User: What surface of the target does this 64-residue minibinder cover? The target is a phosphatidic acid phosphatase type 2/haloperoxidase domain-containing protein from unclassified Limnohabitans.

Target sequence: MQQLLSKLILLGSMAVLSLQAHALDSTTRNANLVTIGLPAFAAGMSFLNDDTAGVVQLVKSEVVTLGIVEVLKSTTHEMRPNGKDDKSFPSGHAAVAFSAAQYMQMKGGWEYGVPAYLAASYVAWARVDAREHHWRDVAAGAATGMLTTYYFTDANTGRRLGMSWTGRSASLQFQQPLN

Starting binder: DMLHMLLIMKAMMKFEEAKKDPNATLLTLFINFDGDDITADLEVNDEPAYHWYIDGDKIIEEEQ

This is the structural model for those sequences.
């Protein structure tokens, strides 16, 4: 009895430690895979549906999203929680993942959008857990990606997307004319 | 924290609802980042309509 209980406790402790080590390694790797995998899946979906215009919209959305992120990182100089550099605001991983999720929502409805938003939210959490970003950085990344994708994916003339930055303050503006 | 992401999503959901307002001719959504604080504003026909902010552990939606 006592020897079996000791073996079970030791095995349980080793399993927990192994899961923690694997989860930390796996979490960062999985977040990187999802960040790339969501746009790839979205593009593949549109290719299989003969939606070449949709693929162009997705590519434009991702390119412009990354451009906005780079401009904001280069002008805000916000220090990461882990002290690595001053490129914390906003999160590029969150921006790319949520851009793809927004595209999938708009093209495929909630059947695709719900899993895609959950996967993108996982990416956001993993970046904060790794101390690469604050929660506000991933929120800003998500907003950038979703609004930019909204701009390109459903053609509506007169849409305007704007941004501003004044040191530690930023604003994203999206304007939608209606009939 | 997750409240900031939820604030943004809540503002975007209200934006989608406002698209269905037959009297709306122009919608403008602002997402504002000021240090650690995130707020949002929605204008309908260039008039303030909604403001979102965090108070403690709650997201506050103020109708303007």

Reply: It covers a largely hydrophobic helical face and a neighboring strand. The binder's first helix lies across target F98, W135, A139, M146 and Y150, while its first strand pairs with the target's, from A170 to Q176. Residues numbered above 64 always belong to the target. All structures and effects on binding here are computed, reflecting a prediction model's judgment rather than measurement.

User: What does L to W at position 27 do?

Reply: The mutant ranks worse than the start. L27 forms a backbone hydrogen bond with target Q176 and rests against L178. With tryptophan no reliable placement emerges, perhaps because the ring is too bulky.

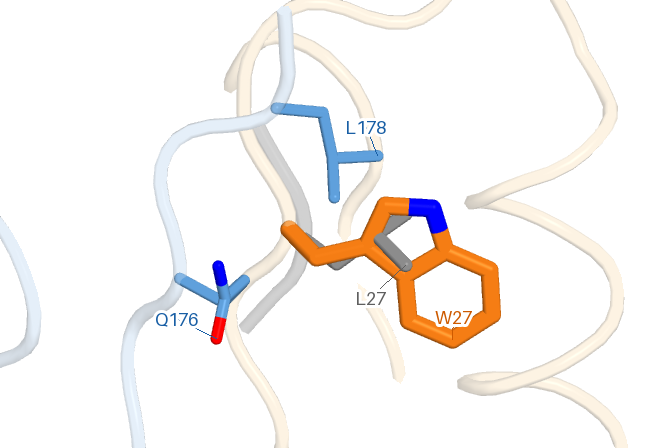
L to W at position 27 near target Q176 and L178, with the old side chain gray, the new one orange and target residues blue. In every panel, a dashed line is a polar contact in that particular model; the description keeps to bonds found in a majority of the models.

User: And M to F at position 5 with F to Y at position 30?

Reply: This scores above the start and becomes the best design so far. F5, in the helix, keeps methionine's contacts with target F98, W135 and A139, though not A124, and its ring plausibly suits those aromatic neighbors. Y30 still lies against Q173, while binder M9 and M12 gain M146 and L147 respectively. Either swap could be responsible.

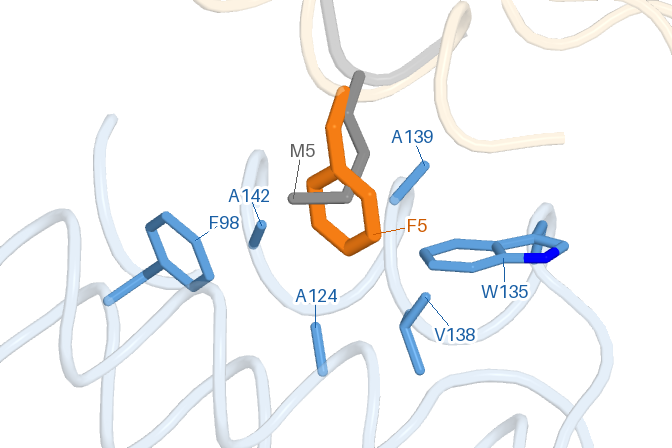
M to F at position 5 among target F98, W135 and A139.

User: Next, F to W at position 5, A to Y at position 18 and K to A at position 19?

Reply: They rank far worse than the best design so far, leaving no dependable model of the complex. Tryptophan may crowd the F5 site, tyrosine adds bulk near target L178, and alanine cannot make K19's hydrogen bond to Y150. Their effects can't be separated.

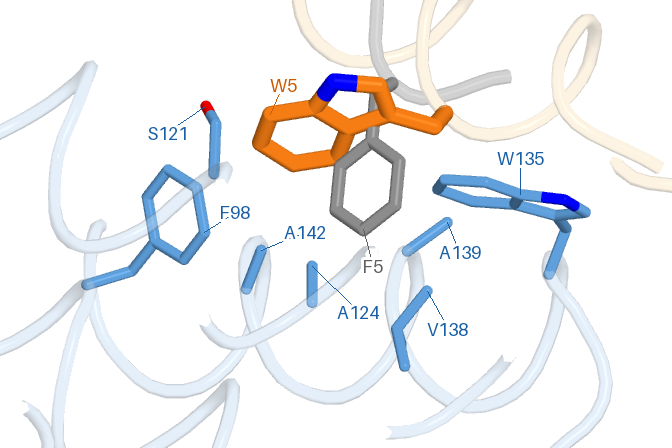
F to W at position 5 near target F98, W135 and A139.

User: What about I to V at position 31 and F to L at position 33?

Reply: A much weaker binder is expected, and its placement is uncertain. Both original strand residues make backbone bonds to the target, and F33 nestles against A140, A170 and L172. Smaller side chains may leave hydrophobic space unfilled.

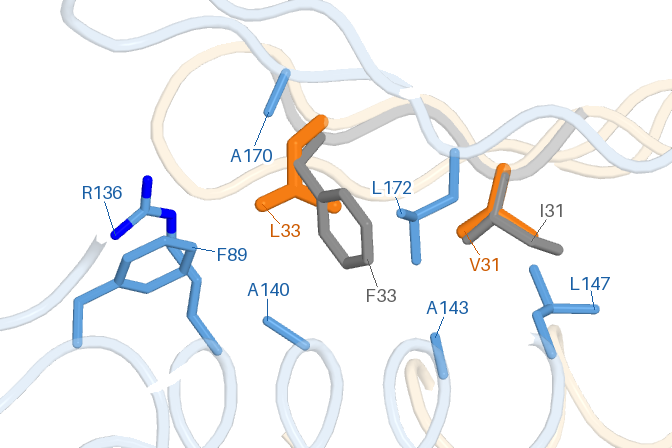
I to V at position 31 and F to L at position 33, overlaid on the earlier pose near target A140, A170 and L172.

User: A to L at position 24?

Reply: That scores below the best design so far. Either residue in this loop only grazes target L178, so the contacts don't explain the drop.

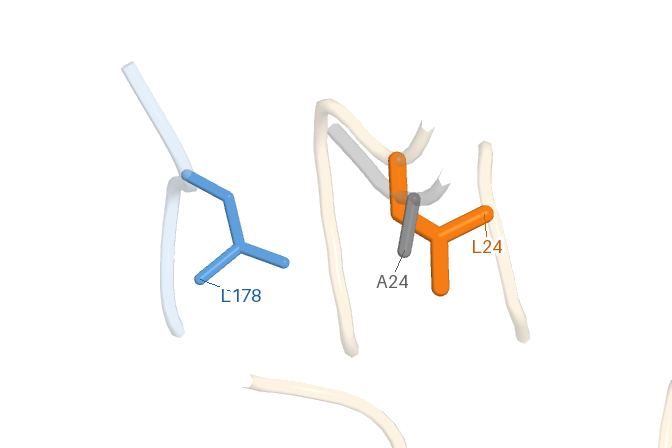
A to L at position 24 beside target L178.

User: How about M to E at position 2, L to F at position 29 and G to P at position 35?

Reply: The mutant ranks far worse, with no trustworthy binding arrangement. Glutamate brings charge to where M2 meets target W135, and phenylalanine enlarges a residue paired with F174. Proline lacks an amide hydrogen and restricts the loop where G35's backbone bonds to R136 and R168. Any could contribute.

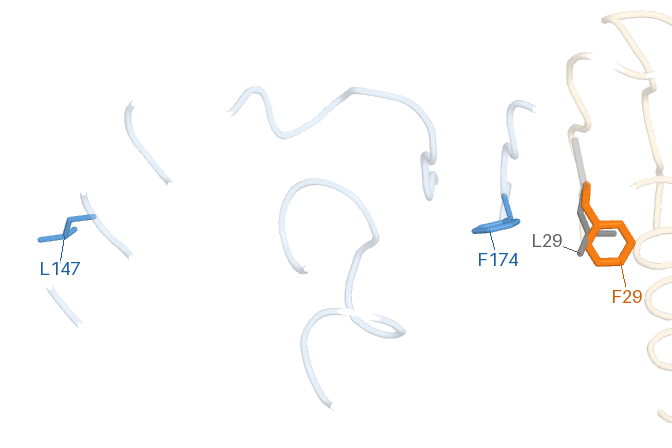
L to F at position 29 near target L147 and F174.

User: D to S at position 34?

Reply: It ranks about the same and isn't kept. Serine preserves the strand's hydrogen bond to target S169, so the negative charge seems dispensable.

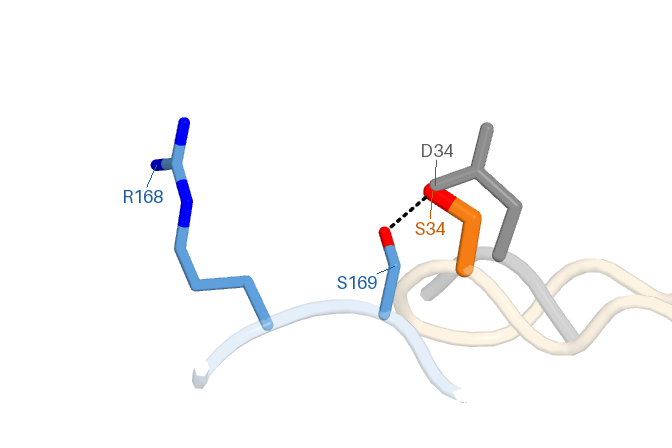
D to S at position 34 near target R168 and S169.

User: What happens with F to M at position 5?

Reply: The reversal is expected to reduce affinity. Methionine still touches target F98, W135 and A139, but the M9 contact with M146 and the M12 contact with L147 disappear. With Y30 unchanged, this isolates a benefit of F5, which may seat the helix better.

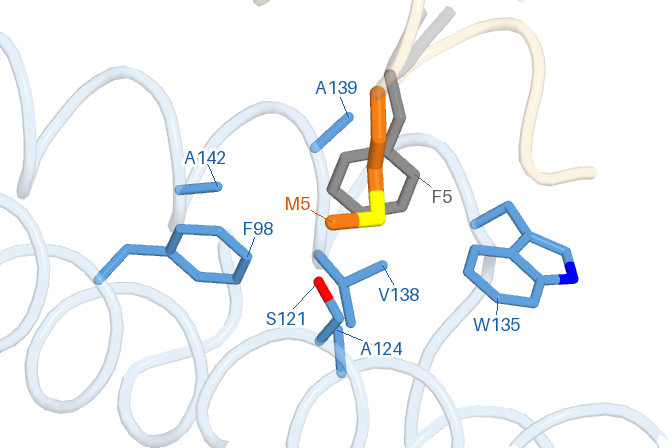
F to M at position 5 among target F98, W135 and A139.

User: D to Y at position 1 with L to N at position 26?

Reply: These score far below the best design so far, and the complex is no longer convincingly modelled. D1 merely brushes target W135, whereas strand residue L26 lies against Q175 and P177. Losing that nonpolar packing is a plausible cause, though tyrosine may matter too.

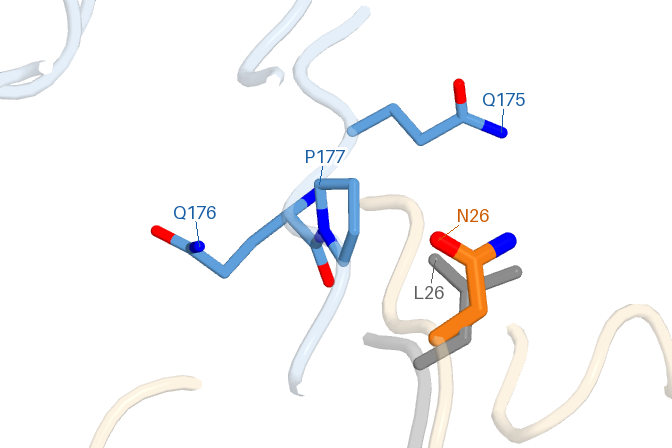
L to N at position 26 near target Q175, Q176 and P177.

User: D to K at position 34?

Reply: The ranking holds level, so D34 stays. Lysine gives up the S169 hydrogen bond and hardly reaches target R168 or S169, while binder T28 loses its packing against Q175. Apparently that hydrogen bond is dispensable too.

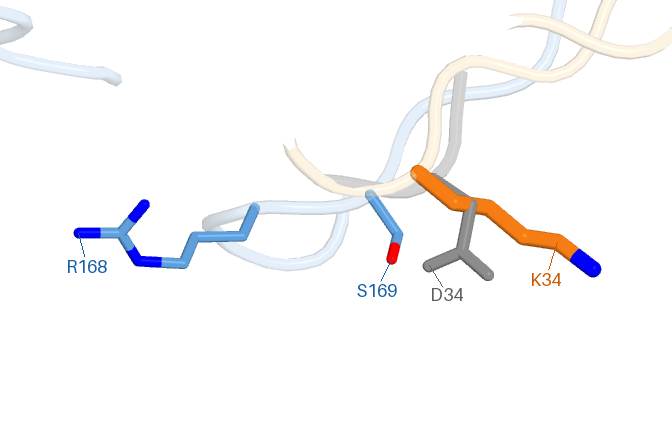
D to K at position 34 near target R168 and S169.

User: And H to P at position 4?

Reply: This is expected to enhance affinity greatly, and it becomes the best design so far. Histidine skims target A139, and proline lightly touches W135, R136 and A139. Binder F33 trades packing on A170 for A139, while I8 loses A139 and T28 its packing on Q175. These shifts don't explain so large a gain. Proline is tolerated in a helix's first turn, and removing polar histidine may help.

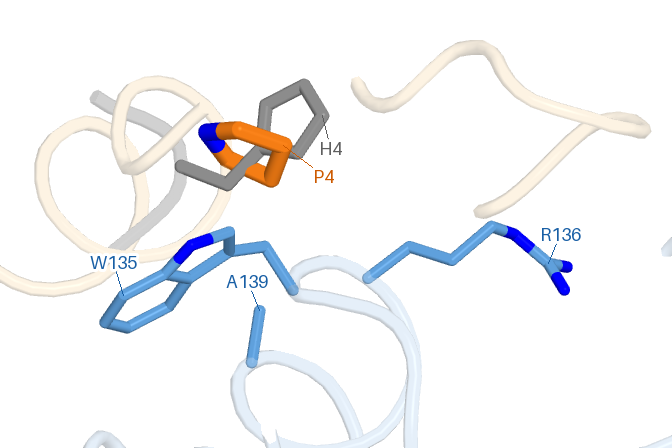
H to P at position 4 near target W135, R136 and A139.

User: M to I at position 2?

Reply: It scores about level and is set aside. Both hydrophobic side chains lean on target W135.

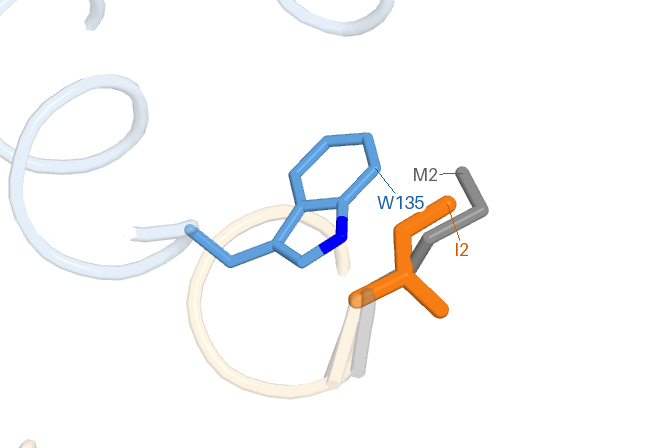
M to I at position 2 beside target W135.

User: What of I to V at position 8, Y to F at position 30 and N to H at position 32?

Reply: A stronger binder is expected, making this the best design so far. V8 keeps target A143 and adds A139, perhaps because a shorter side chain lets the helix settle against these alanines. F30 still meets Q173, H32 retains the hydrogen bond to S171, and binder T28 gains packing on Q173. The credit belongs to the set.

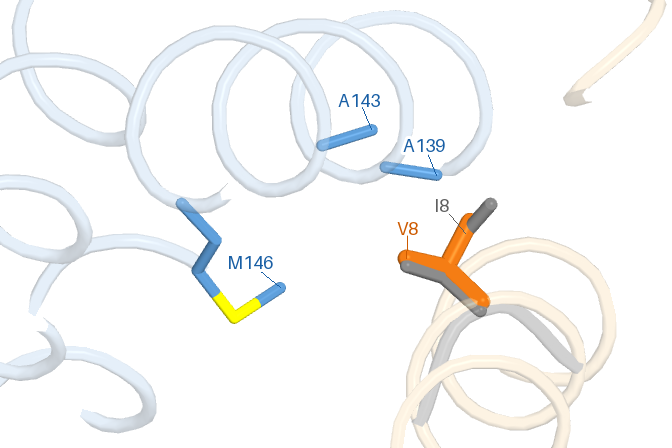
I to V at position 8 near target A139, A143 and M146.

User: D to N at position 46 and W to F at position 52?

Reply: Predicted affinity is essentially unchanged, and neither is kept. Neither original residue holds a lasting target contact. Afterwards, N46 in a loop just grazes Q175, and F52 in the third strand remains uninvolved.

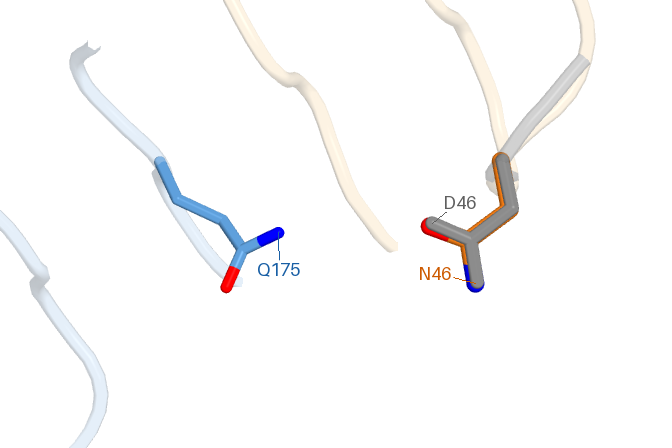
D to N at position 46 near target Q175.

User: M to P at position 2 with D to E at position 34?

Reply: The pair ties with the best design so far, which stands. Proline keeps the contact with target W135, and glutamate, like aspartate in this design, only skirts R168 and S169.

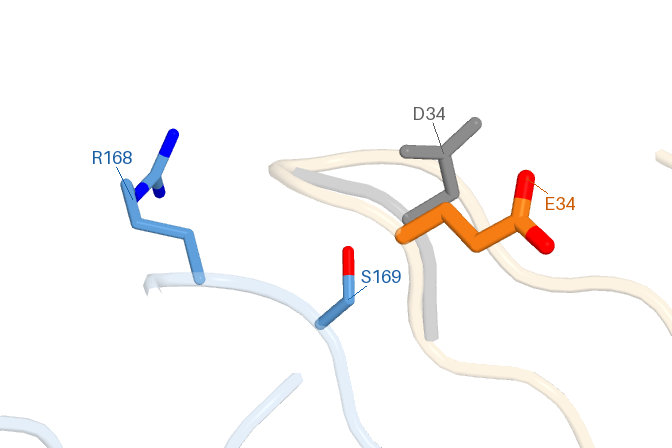
D to E at position 34 near target R168 and S169.

User: P to L at position 4 and F to N at position 30?

Reply: They rank about the same and aren't adopted. Leucine rests on target R136 as proline now does, and N30 adds a hydrogen bond to Q173. Binder F33 regains packing on A170, while V8 loses A139. Unless the swaps offset each other, position 4 may simply prefer a nonpolar residue to histidine.

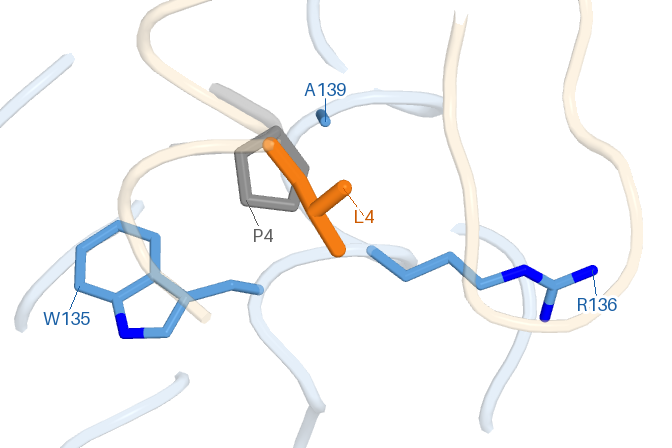
P to L at position 4 near target W135, R136 and A139.

User: A to G at position 24 with L to V at position 26?

Reply: This mutant ranks worse. Position 24 still grazes target L178, V26 keeps Q175 and P177, and binder K19 even gains packing on Y150. The contacts offer no explanation, though glycine may loosen the loop or valine cover less surface.

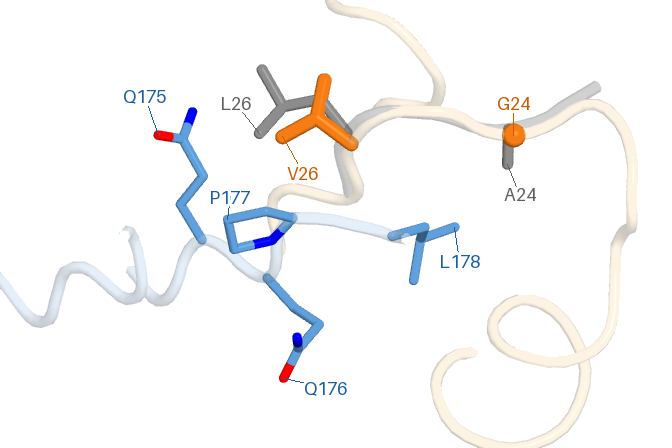
A to G at position 24 and L to V at position 26 along target Q175 to L178.

User: M to P at position 2 alone?

Reply: It scores on a par, so M2 stays. Proline also rests on target W135, suggesting that various nonpolar shapes serve here.

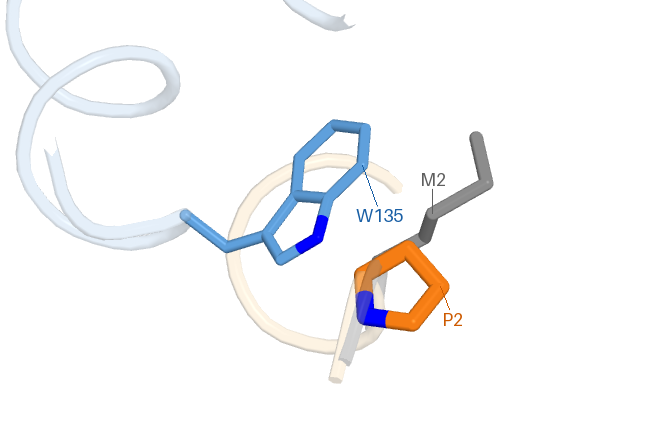
M to P at position 2 beside target W135.

User: Which design comes out best overall?

Reply: The one carrying P4, F5, V8 and H32, with position 30 back to F. It ranks far better than the start, and its interface is confidently predicted.

Final binder: DMLPFLLVMKAMMKFEEAKKDPNATLLTLFIHFDGDDITADLEVNDEPAYHWYIDGDKIIEEEQ

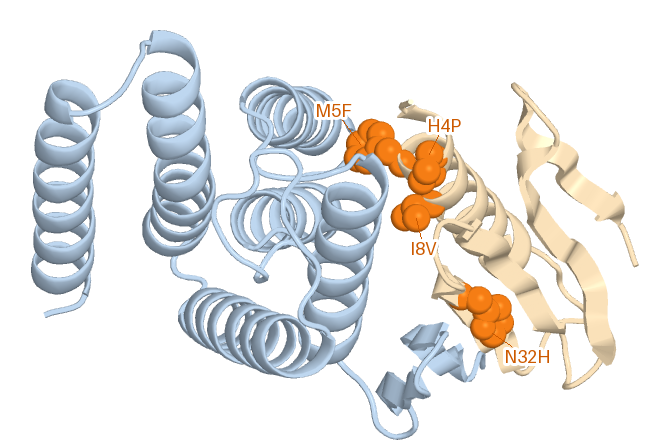
The final complex, with the target pale blue, the binder pale orange and side chains that differ from the start as orange spheres.

User: So what does this target want from a binder?

Reply: The predictions favor a hydrophobic helix beside a paired strand. On the helix, they favor phenylalanine at 5 against target F98 and W135, and proline or possibly leucine at 4. V8 faces the target's alanines, M9 and M12 cover M146, and E16 and K19 hydrogen-bond to Y150.

Along the strand, the favored design keeps backbone bonds from binder T25, L27, L29, I31, F33 and G35, with nonpolar L26 against target P177 and aromatic F33 against F89, A139 and A140. Position 2 accepts several nonpolar residues, 30 appears tolerant, and 34 takes either charge or none.

The predictions disfavor histidine at 4, methionine at 5, leucine at 24 and tryptophan at 27. Shrinking 26, 31 or 33, enlarging 5 to tryptophan and putting proline at 35 also look risky, though those swaps appear only in combinations.